# Mutating a nanobody against holo-[acyl-carrier-protein] synthase

The target is holo-[acyl-carrier-protein] synthase from Eubacteriales.

Target sequence: MLIGIGTDILEIERMKKLVDNNKFMSTYYTVKEIEYINSKTNKSETACAIFCGKEAVSKAIGTGFSGFMPKDIEILHNLIGKPEVYLSEKAMQIAKKKGIETIHISLTHCKQYAAAFATAEGGI

Starting nanobody, numbered sequentially rather than by an antibody scheme: QVQLVESGGGLVQAGGSLRLSCAASGFTSDFGPHYWYRQAPGKEREWVAAIIVALDRKEYADSVKGRFTISRDNAKNTVYLQMNSLKPEDTAVYYCYVDFDGDYWGQGTQVTVSA

Predicted starting complex, target first:
Amino acid sequence: MLIGIGTDILEIERMKKLVDNNKFMSTYYTVKEIEYINSKTNKSETACAIFCGKEAVSKAIGTGFSGFMPKDIEILHNLIGKPEVYLSEKAMQIAKKKGIETIHISLTHCKQYAAAFATAEGGI
Amino acid sequence: QVQLVESGGGLVQAGGSLRLSCAASGFTSDFGPHYWYRQAPGKEREWVAAIIVALDRKEYADSVKGRFTISRDNAKNTVYLQMNSLKPEDTAVYYCYVDFDGDYWGQGTQVTVSA
């Protein structure tokens, strides 16, 4: 059953000013996300897309920042490059209270913008 | 040492307005998200609004969308919560919260909305 959907869009130029700032990155991204972003030629596109993913997931859960932080939504890429969502224990408990069992995500970008789409599914 | 001080609470009639302030001291970084939470008597603390200044992003709980506005004055290192069209259900202690190198909470300011 579809419980929620979320989308977000963000100008990559805003991220260009921030992606090399260690304090900013450690505030919003996990260690594994930072390692992945730093491995990419275009760090700002990658960081921007992942941030959009966090926002889209928070909207799909329906809580925004209630009870957890952007770092509590970890977006990693599997061996074939597909993004996958991992929630912290705190965020997982909130999602479970909403009946959410599975979260799917898609990330995309063009030259100027990154965007994300997320679905939250559960029961039946 | 980071210190957060809320102000601007008080008693107001339903339909009225208040502006809360959260003044931060002990650091000058503006990267961490700034939050407002509230707690009514006998209830769990709930999130109200957030601002991520570096990305010009503002988020609101559904219960306050269209009535409350979060903003920041970087020169004063102060975050505001403009609360309009107040309802008795908005009665609570309001806390500001910052996530930096740790969890920093203010002491809270009481908002009471009479019918």

All structures and effects on binding described here are computed, not measured.

## Step 1: P33L/Y35E/L55V

According to the prediction, P33L/Y35E/L55V makes the binder worse at holding the target. In the starting template, Pro33 rests on target Tyr28, Tyr35 on target Met69, and Leu55 among target Arg14, Leu18, Phe24 and Phe51. The variant cannot be placed reliably, but shortening the leucine and putting a charge beside methionine may both weaken hydrophobic packing.

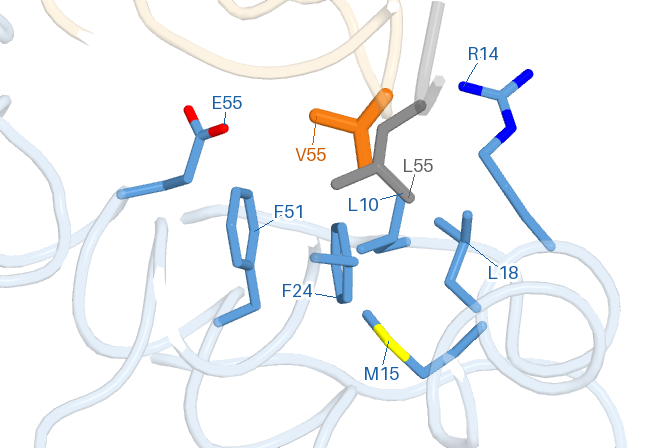
L55V, with the old side chain in gray, the new in orange, and target residues including Leu18, Phe24 and Phe51 in blue. Only one of the repeated predictions is pictured each time, with dashes for its possible hydrogen bonds; the text counts only contacts that most of the models share.

## Step 2: I52Y/L55I

Predicted affinity for the I52Y/L55I variant goes down. The template's Ile52 lies against target Tyr28 and Phe51, sharing the latter with binder Leu55. No dependable structure emerges, so a poor fit of the bulky tyrosine or the β-branched isoleucine is only conjecture.

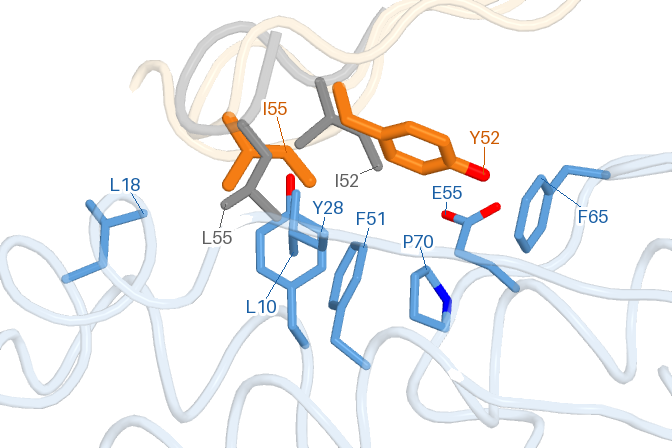
I52Y/L55I near target Leu18, Tyr28 and Phe51.

## Step 3: I52M/A54Y

The model marks I52M/A54Y as probably a better binder. Binder Met52 retains target Tyr28 and Phe51 and adds Pro70, perhaps because its flexible chain reaches farther. Binder Tyr54 touches target Leu18 but loses alanine's contact with Phe24. Nearby, binder Leu55 trades target Leu18 for Tyr28. Neither mutation can be credited alone, and both enter the template.

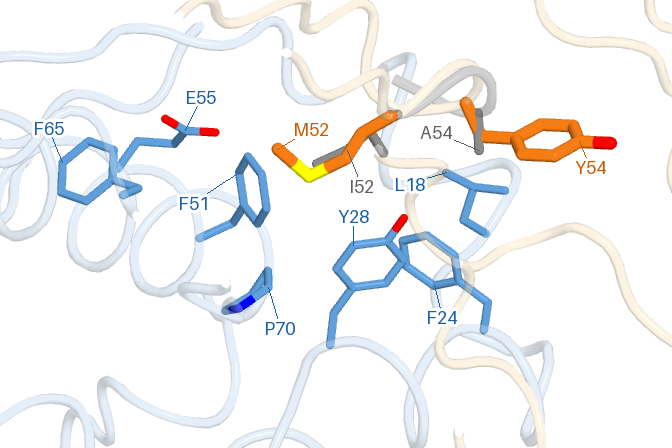
I52M/A54Y with target Leu18, Phe24, Tyr28, Phe51 and Pro70.

## Step 4: Y35D/R57K/Y97L

The binder is altered by Y35D/R57K/Y97L, and its predicted grip loosens greatly. In the template, Arg57 forms a salt bridge with target Asp8 and a hydrogen bond to the backbone of target Ile9. Binder Tyr35 covers target Met69, while binder Tyr97 has no steady partner. The variant's position is uncertain, though aspartate seems a poor match for the nonpolar methionine.

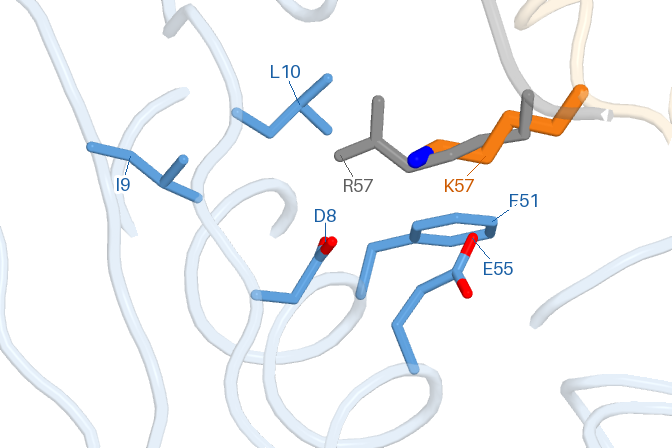
R57K beside target Asp8, Ile9 and Glu55.

## Step 5: P33I/Y54A/F100Y

P33I/Y54A/F100Y is predicted to make the binder better at holding the target. Where proline met only target Tyr28, binder Ile33 also reaches Thr27 and Pro70. The restored binder Ala54 regains target Phe24, and binder Tyr100 leans on target Lys23, whereas phenylalanine had no lasting contact. Broader packing plausibly explains the gain, and this variant becomes the template.

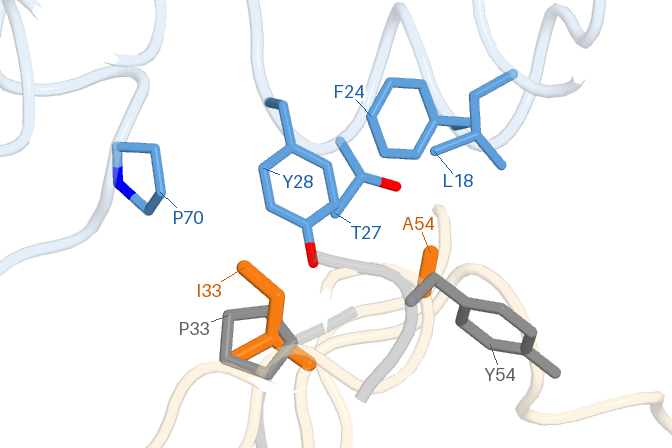
P33I and Y54A among target Phe24, Thr27, Tyr28 and Pro70.

## Step 6: M52V/R57N

Predicted affinity for the M52V/R57N variant falls sharply. The template's Met52 now touches target Tyr28, Phe51 and Phe65, and its Arg57 pairs with target Asp8 and Glu55. The new contacts cannot be assigned, but both replacements are shorter, and asparagine lacks the charge that complements these acids.

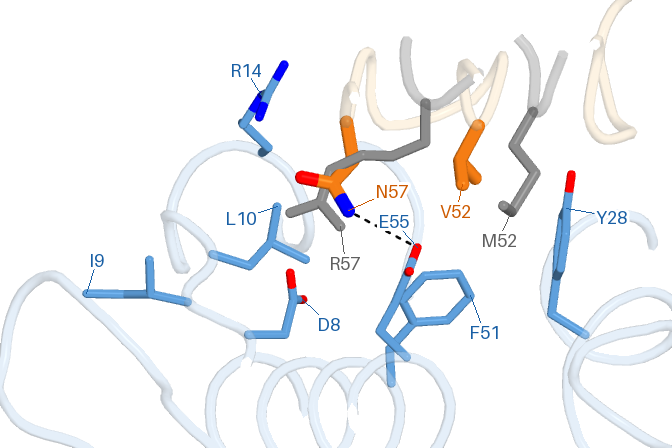
M52V/R57N with target Asp8, Tyr28, Phe51 and Glu55.

## Step 7: A54L/R57K

By computation, A54L/R57K is probably a much worse binder. Leucine may crowd target Leu18 and Phe24, against which binder Ala54 sits, although tyrosine was accommodated in step 3. Lysine keeps the charge of binder Arg57 but offers fewer hydrogen-bonding options. Without a trustworthy model of the complex, the cause remains open.

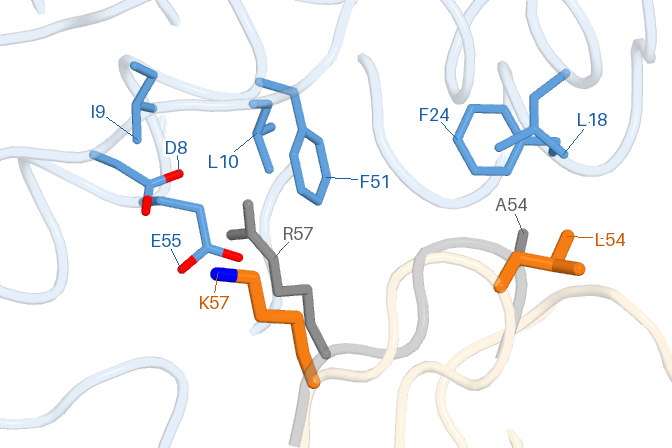
A54L/R57K near target Asp8, Leu18, Phe24 and Glu55.

## Step 8: R57Y/E59N/D101Y

The binder receives R57Y/E59N/D101Y, and its expected grip is far looser. The template's Glu59 bonds to the backbone of target Phe65 but lies near the like-charged target Glu55; binder Asp101 has no stable contact. No convincing arrangement is found for the variant. Losing the salt bridges of binder Arg57 may outweigh any relief from repulsion.

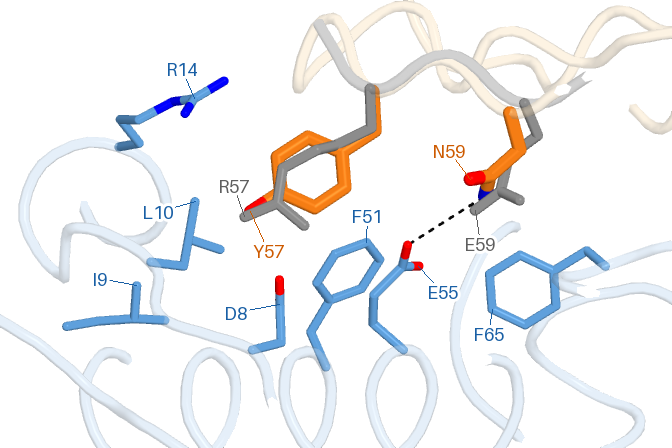
R57Y and E59N beside target Asp8, Glu55 and Phe65.

## Step 9: F31Y/E59S

According to the prediction, F31Y/E59S improves the binder's hold. Binder Tyr31 meets target Leu18, Asn21 and Phe24, just as phenylalanine did. Binder Ser59 only grazes target Phe65, giving up the backbone hydrogen bond, but it removes a negative charge near target Glu55. Reduced repulsion is a reasonable, unisolated explanation. Both mutations join the template.

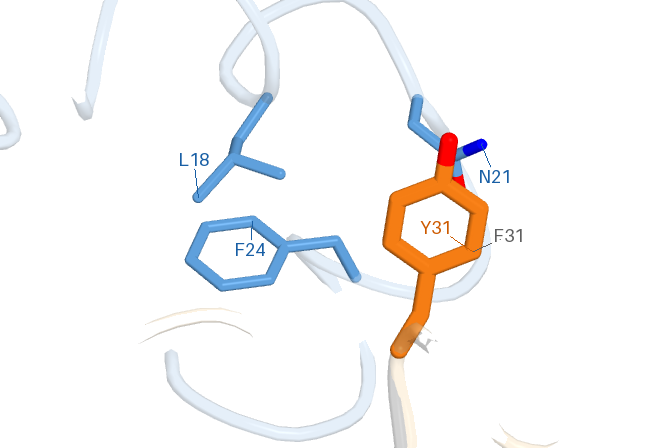
F31Y against target Leu18, Asn21 and Phe24.

## Step 10: V53F/D101Q

Predicted affinity for the V53F/D101Q variant stays about the same. Binder Phe53 loses valine's faint contact with target Tyr28, and binder Gln101, like the aspartate, merely brushes target Lys23. A salt bridge appears between binder Asp56 and target Arg14 without evident net benefit. The template is unchanged.

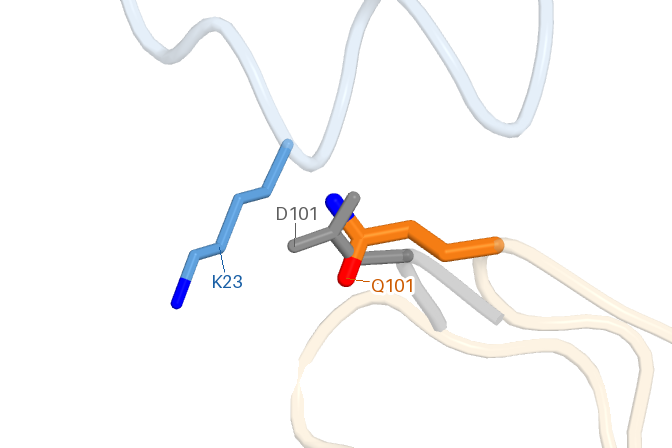
D101Q beside target Lys23.

## Step 11: Y35M/R57K

The model rates Y35M/R57K as probably neutral. Binder Met35 preserves the packing against target Met69. Binder Lys57 still pairs with target Asp8 and Glu55, losing the bond to Ile9 but touching Phe51. Lysine can therefore serve here, suggesting that the losses in steps 4 and 7 involve its companion mutations or the earlier templates. Neither mutation is kept.

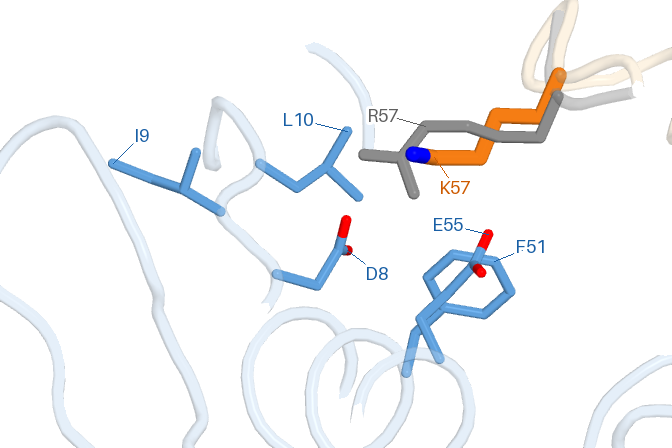
R57K with target Asp8, Ile9, Phe51 and Glu55.

## Step 12: I33K/Y100L/D101L

The binder is altered by I33K/Y100L/D101L, which loosens its modelled grip. The nanobody shifts, and its Lys33 exchanges packing on target Thr27, Tyr28 and Pro70 for a backbone hydrogen bond with Tyr28 and a salt bridge to Glu55. Binder Leu100 loses target Lys23, and both new leucines only skim the surface. The added polar contacts apparently do not repay the lost packing.

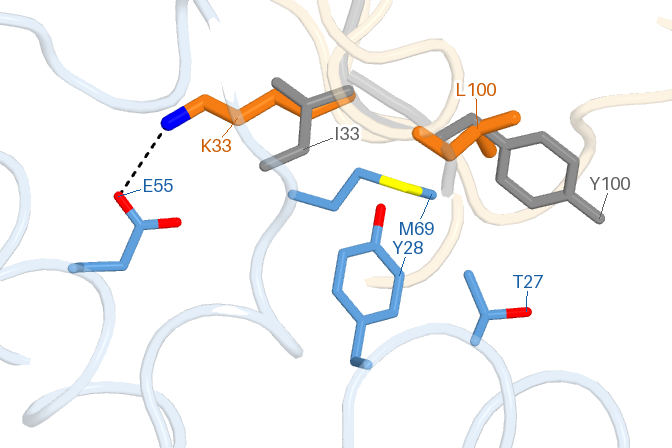
I33K and Y100L near target Thr27, Tyr28, Glu55 and Met69, with the old binder superimposed on the new pose.

## Step 13: Y31P/S59E/D103E

Y31P/S59E/D103E is predicted to make the binder worse at holding the target. Binder Pro31 keeps target Phe24 but gives up Leu18 and Asn21, while binder Glu59 returns a negative charge beside target Glu55. Binder residue 103 has no steady partner in either form. Lost packing or renewed repulsion could be responsible.

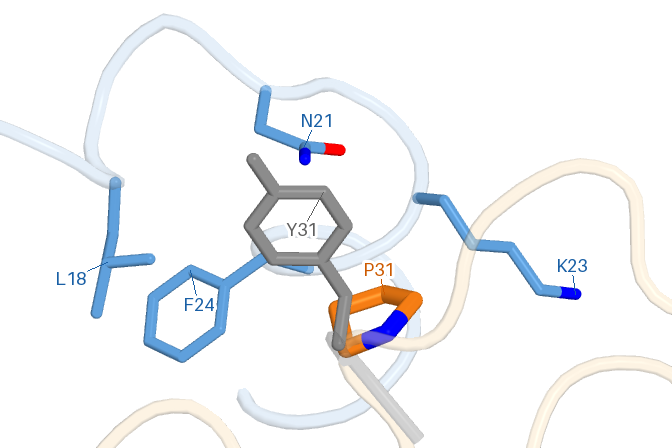
Y31P near target Leu18, Asn21, Lys23 and Phe24.

## Step 14: Y31P/D99A/D101G

Predicted affinity for the Y31P/D99A/D101G variant rises sharply. In the binder's CDR3, Ala99 replaces a charged group against target Met69, Gly101 makes a backbone hydrogen bond to target Thr27, and Tyr100 gains a hydrogen bond to target Asn21. Shedding the carboxylates may let this loop settle closer at a lower cost in desolvation.

Binder Pro31 again touches only target Phe24, so the contrast with step 13 probably arises from the accompanying mutations. The variant becomes the template.

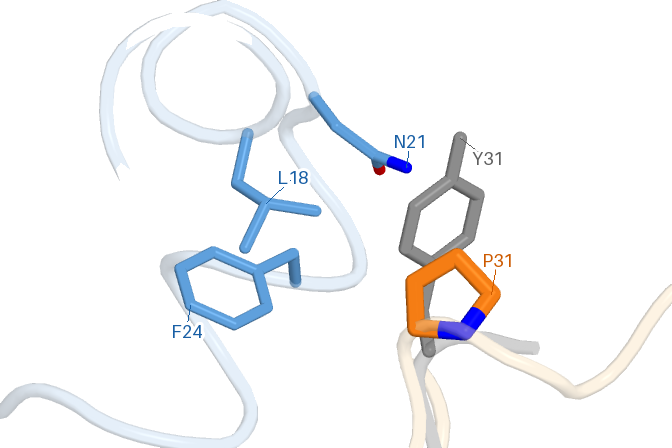
Y31P with target Leu18, Asn21 and Phe24.

## Step 15: R57I/Y100M

By computation, R57I/Y100M is probably a far worse binder. Binder Ile57 still touches target Phe51 but loses arginine's polar links to Asp8, Ile9 and Glu55. Binder Met100 forfeits tyrosine's contacts with target Asn21 and Lys23. Hydrophobic bulk alone seems insufficient at one or both sites.

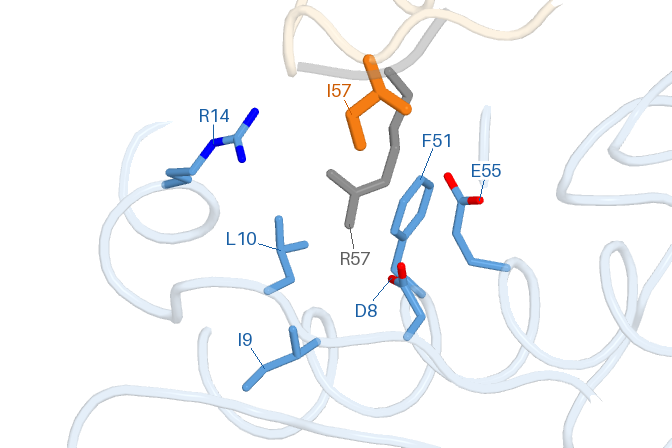
R57I among target Asp8, Ile9, Phe51 and Glu55.

## Step 16: G32D/I33V/A99I

With G32D/I33V/A99I, the binder's predicted grip is greatly loosened. Binder Asp32 gains a hydrogen bond to target Tyr28, which glycine scarcely reached, and binder Ile99 stays on target Met69. However, binder Val33 leaves target Thr27, Tyr28 and Pro70 for Met69, and binder Pro31 and Leu55 lose target Phe24 and Tyr28, respectively. Disturbed packing around these rings may account for the decline.

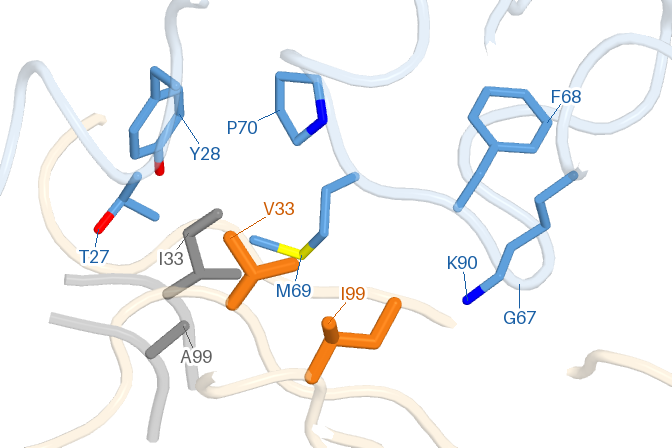
I33V and A99I near target Thr27, Tyr28, Met69 and Pro70.

## Step 17: P31V/R57H/A99N

According to the prediction, P31V/R57H/A99N leaves the binder much worse at holding the target. Binder Val31 and Asn99 retain target Phe24 and Met69, respectively. Binder His57, shorter than arginine and usually neutral, hydrogen-bonds to target Asp8 but forms no salt bridge. That loss likely contributes, as may the broken bond between binder Tyr100 and target Asn21.

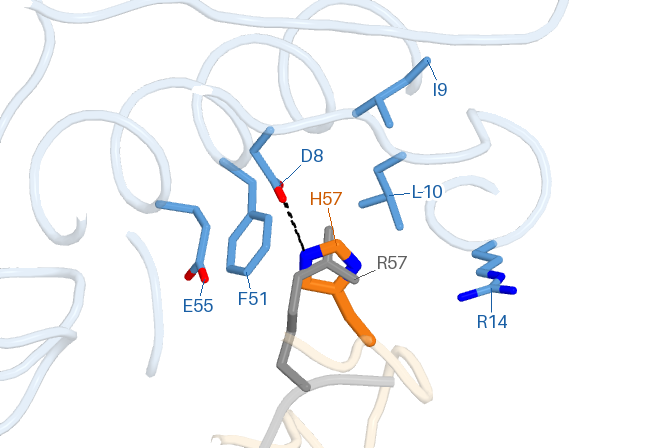
R57H beside target Asp8, Leu10 and Glu55.

## Step 18: A54Y/R57Y

Predicted affinity for the A54Y/R57Y variant drops steeply. The template's Ala54 touches target Leu18 and its Arg57 bridges target Asp8 and Glu55; the variant's contacts are unresolved. Because binder Tyr54 was tolerated in step 3, removal of the positive charge is the likelier cause.

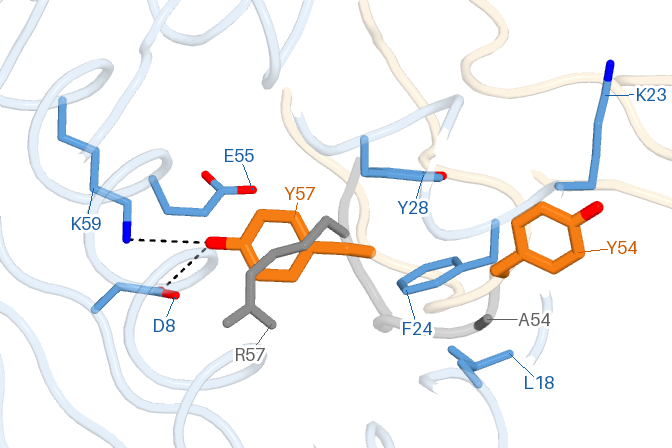
A54Y/R57Y with target Asp8, Leu18, Phe24 and Glu55.

## What the predictions favor

The best design comes from step 14 and carries F31P/P33I/I52M/E59S/D99A/F100Y/D101G. Its interface is modelled with confidence, and it is predicted to bind far better than the starting nanobody.

Final sequence: QVQLVESGGGLVQAGGSLRLSCAASGFTSDPGIHYWYRQAPGKEREWVAAIMVALDRKSYADSVKGRFTISRDNAKNTVYLQMNSLKPEDTAVYYCYVAYGGDYWGQGTQVTVSA

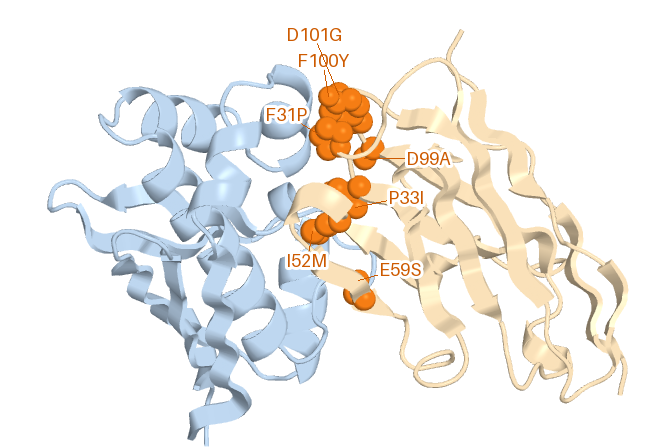
The final complex, with the target in pale blue, the binder in pale orange, and side chains that differ from the start as orange spheres.

The predictions favor hydrophobic coverage of target Leu18, Phe24, Tyr28, Phe51 and Pro70. Binder Ile33, Met52 and Leu55 supply most of it, flanked by the compact Pro31 and Ala54. Target Met69 is best served by uncharged partners, such as tyrosine or methionine at binder position 35 and alanine at 99. Binder Tyr100 and Gly101 add hydrogen bonds to target Asn21 and Thr27, respectively.

Target Asp8 and Glu55 call for a long, positive side chain at binder position 57: arginine or, in one setting, lysine. Every variant lacking that charge is predicted to bind far worse. The models also disfavor acids at binder positions 35 and 59, lysine or valine at 33, and β-branched replacements for Leu55. Since the mutations always come in groups, each of these preferences remains an inference.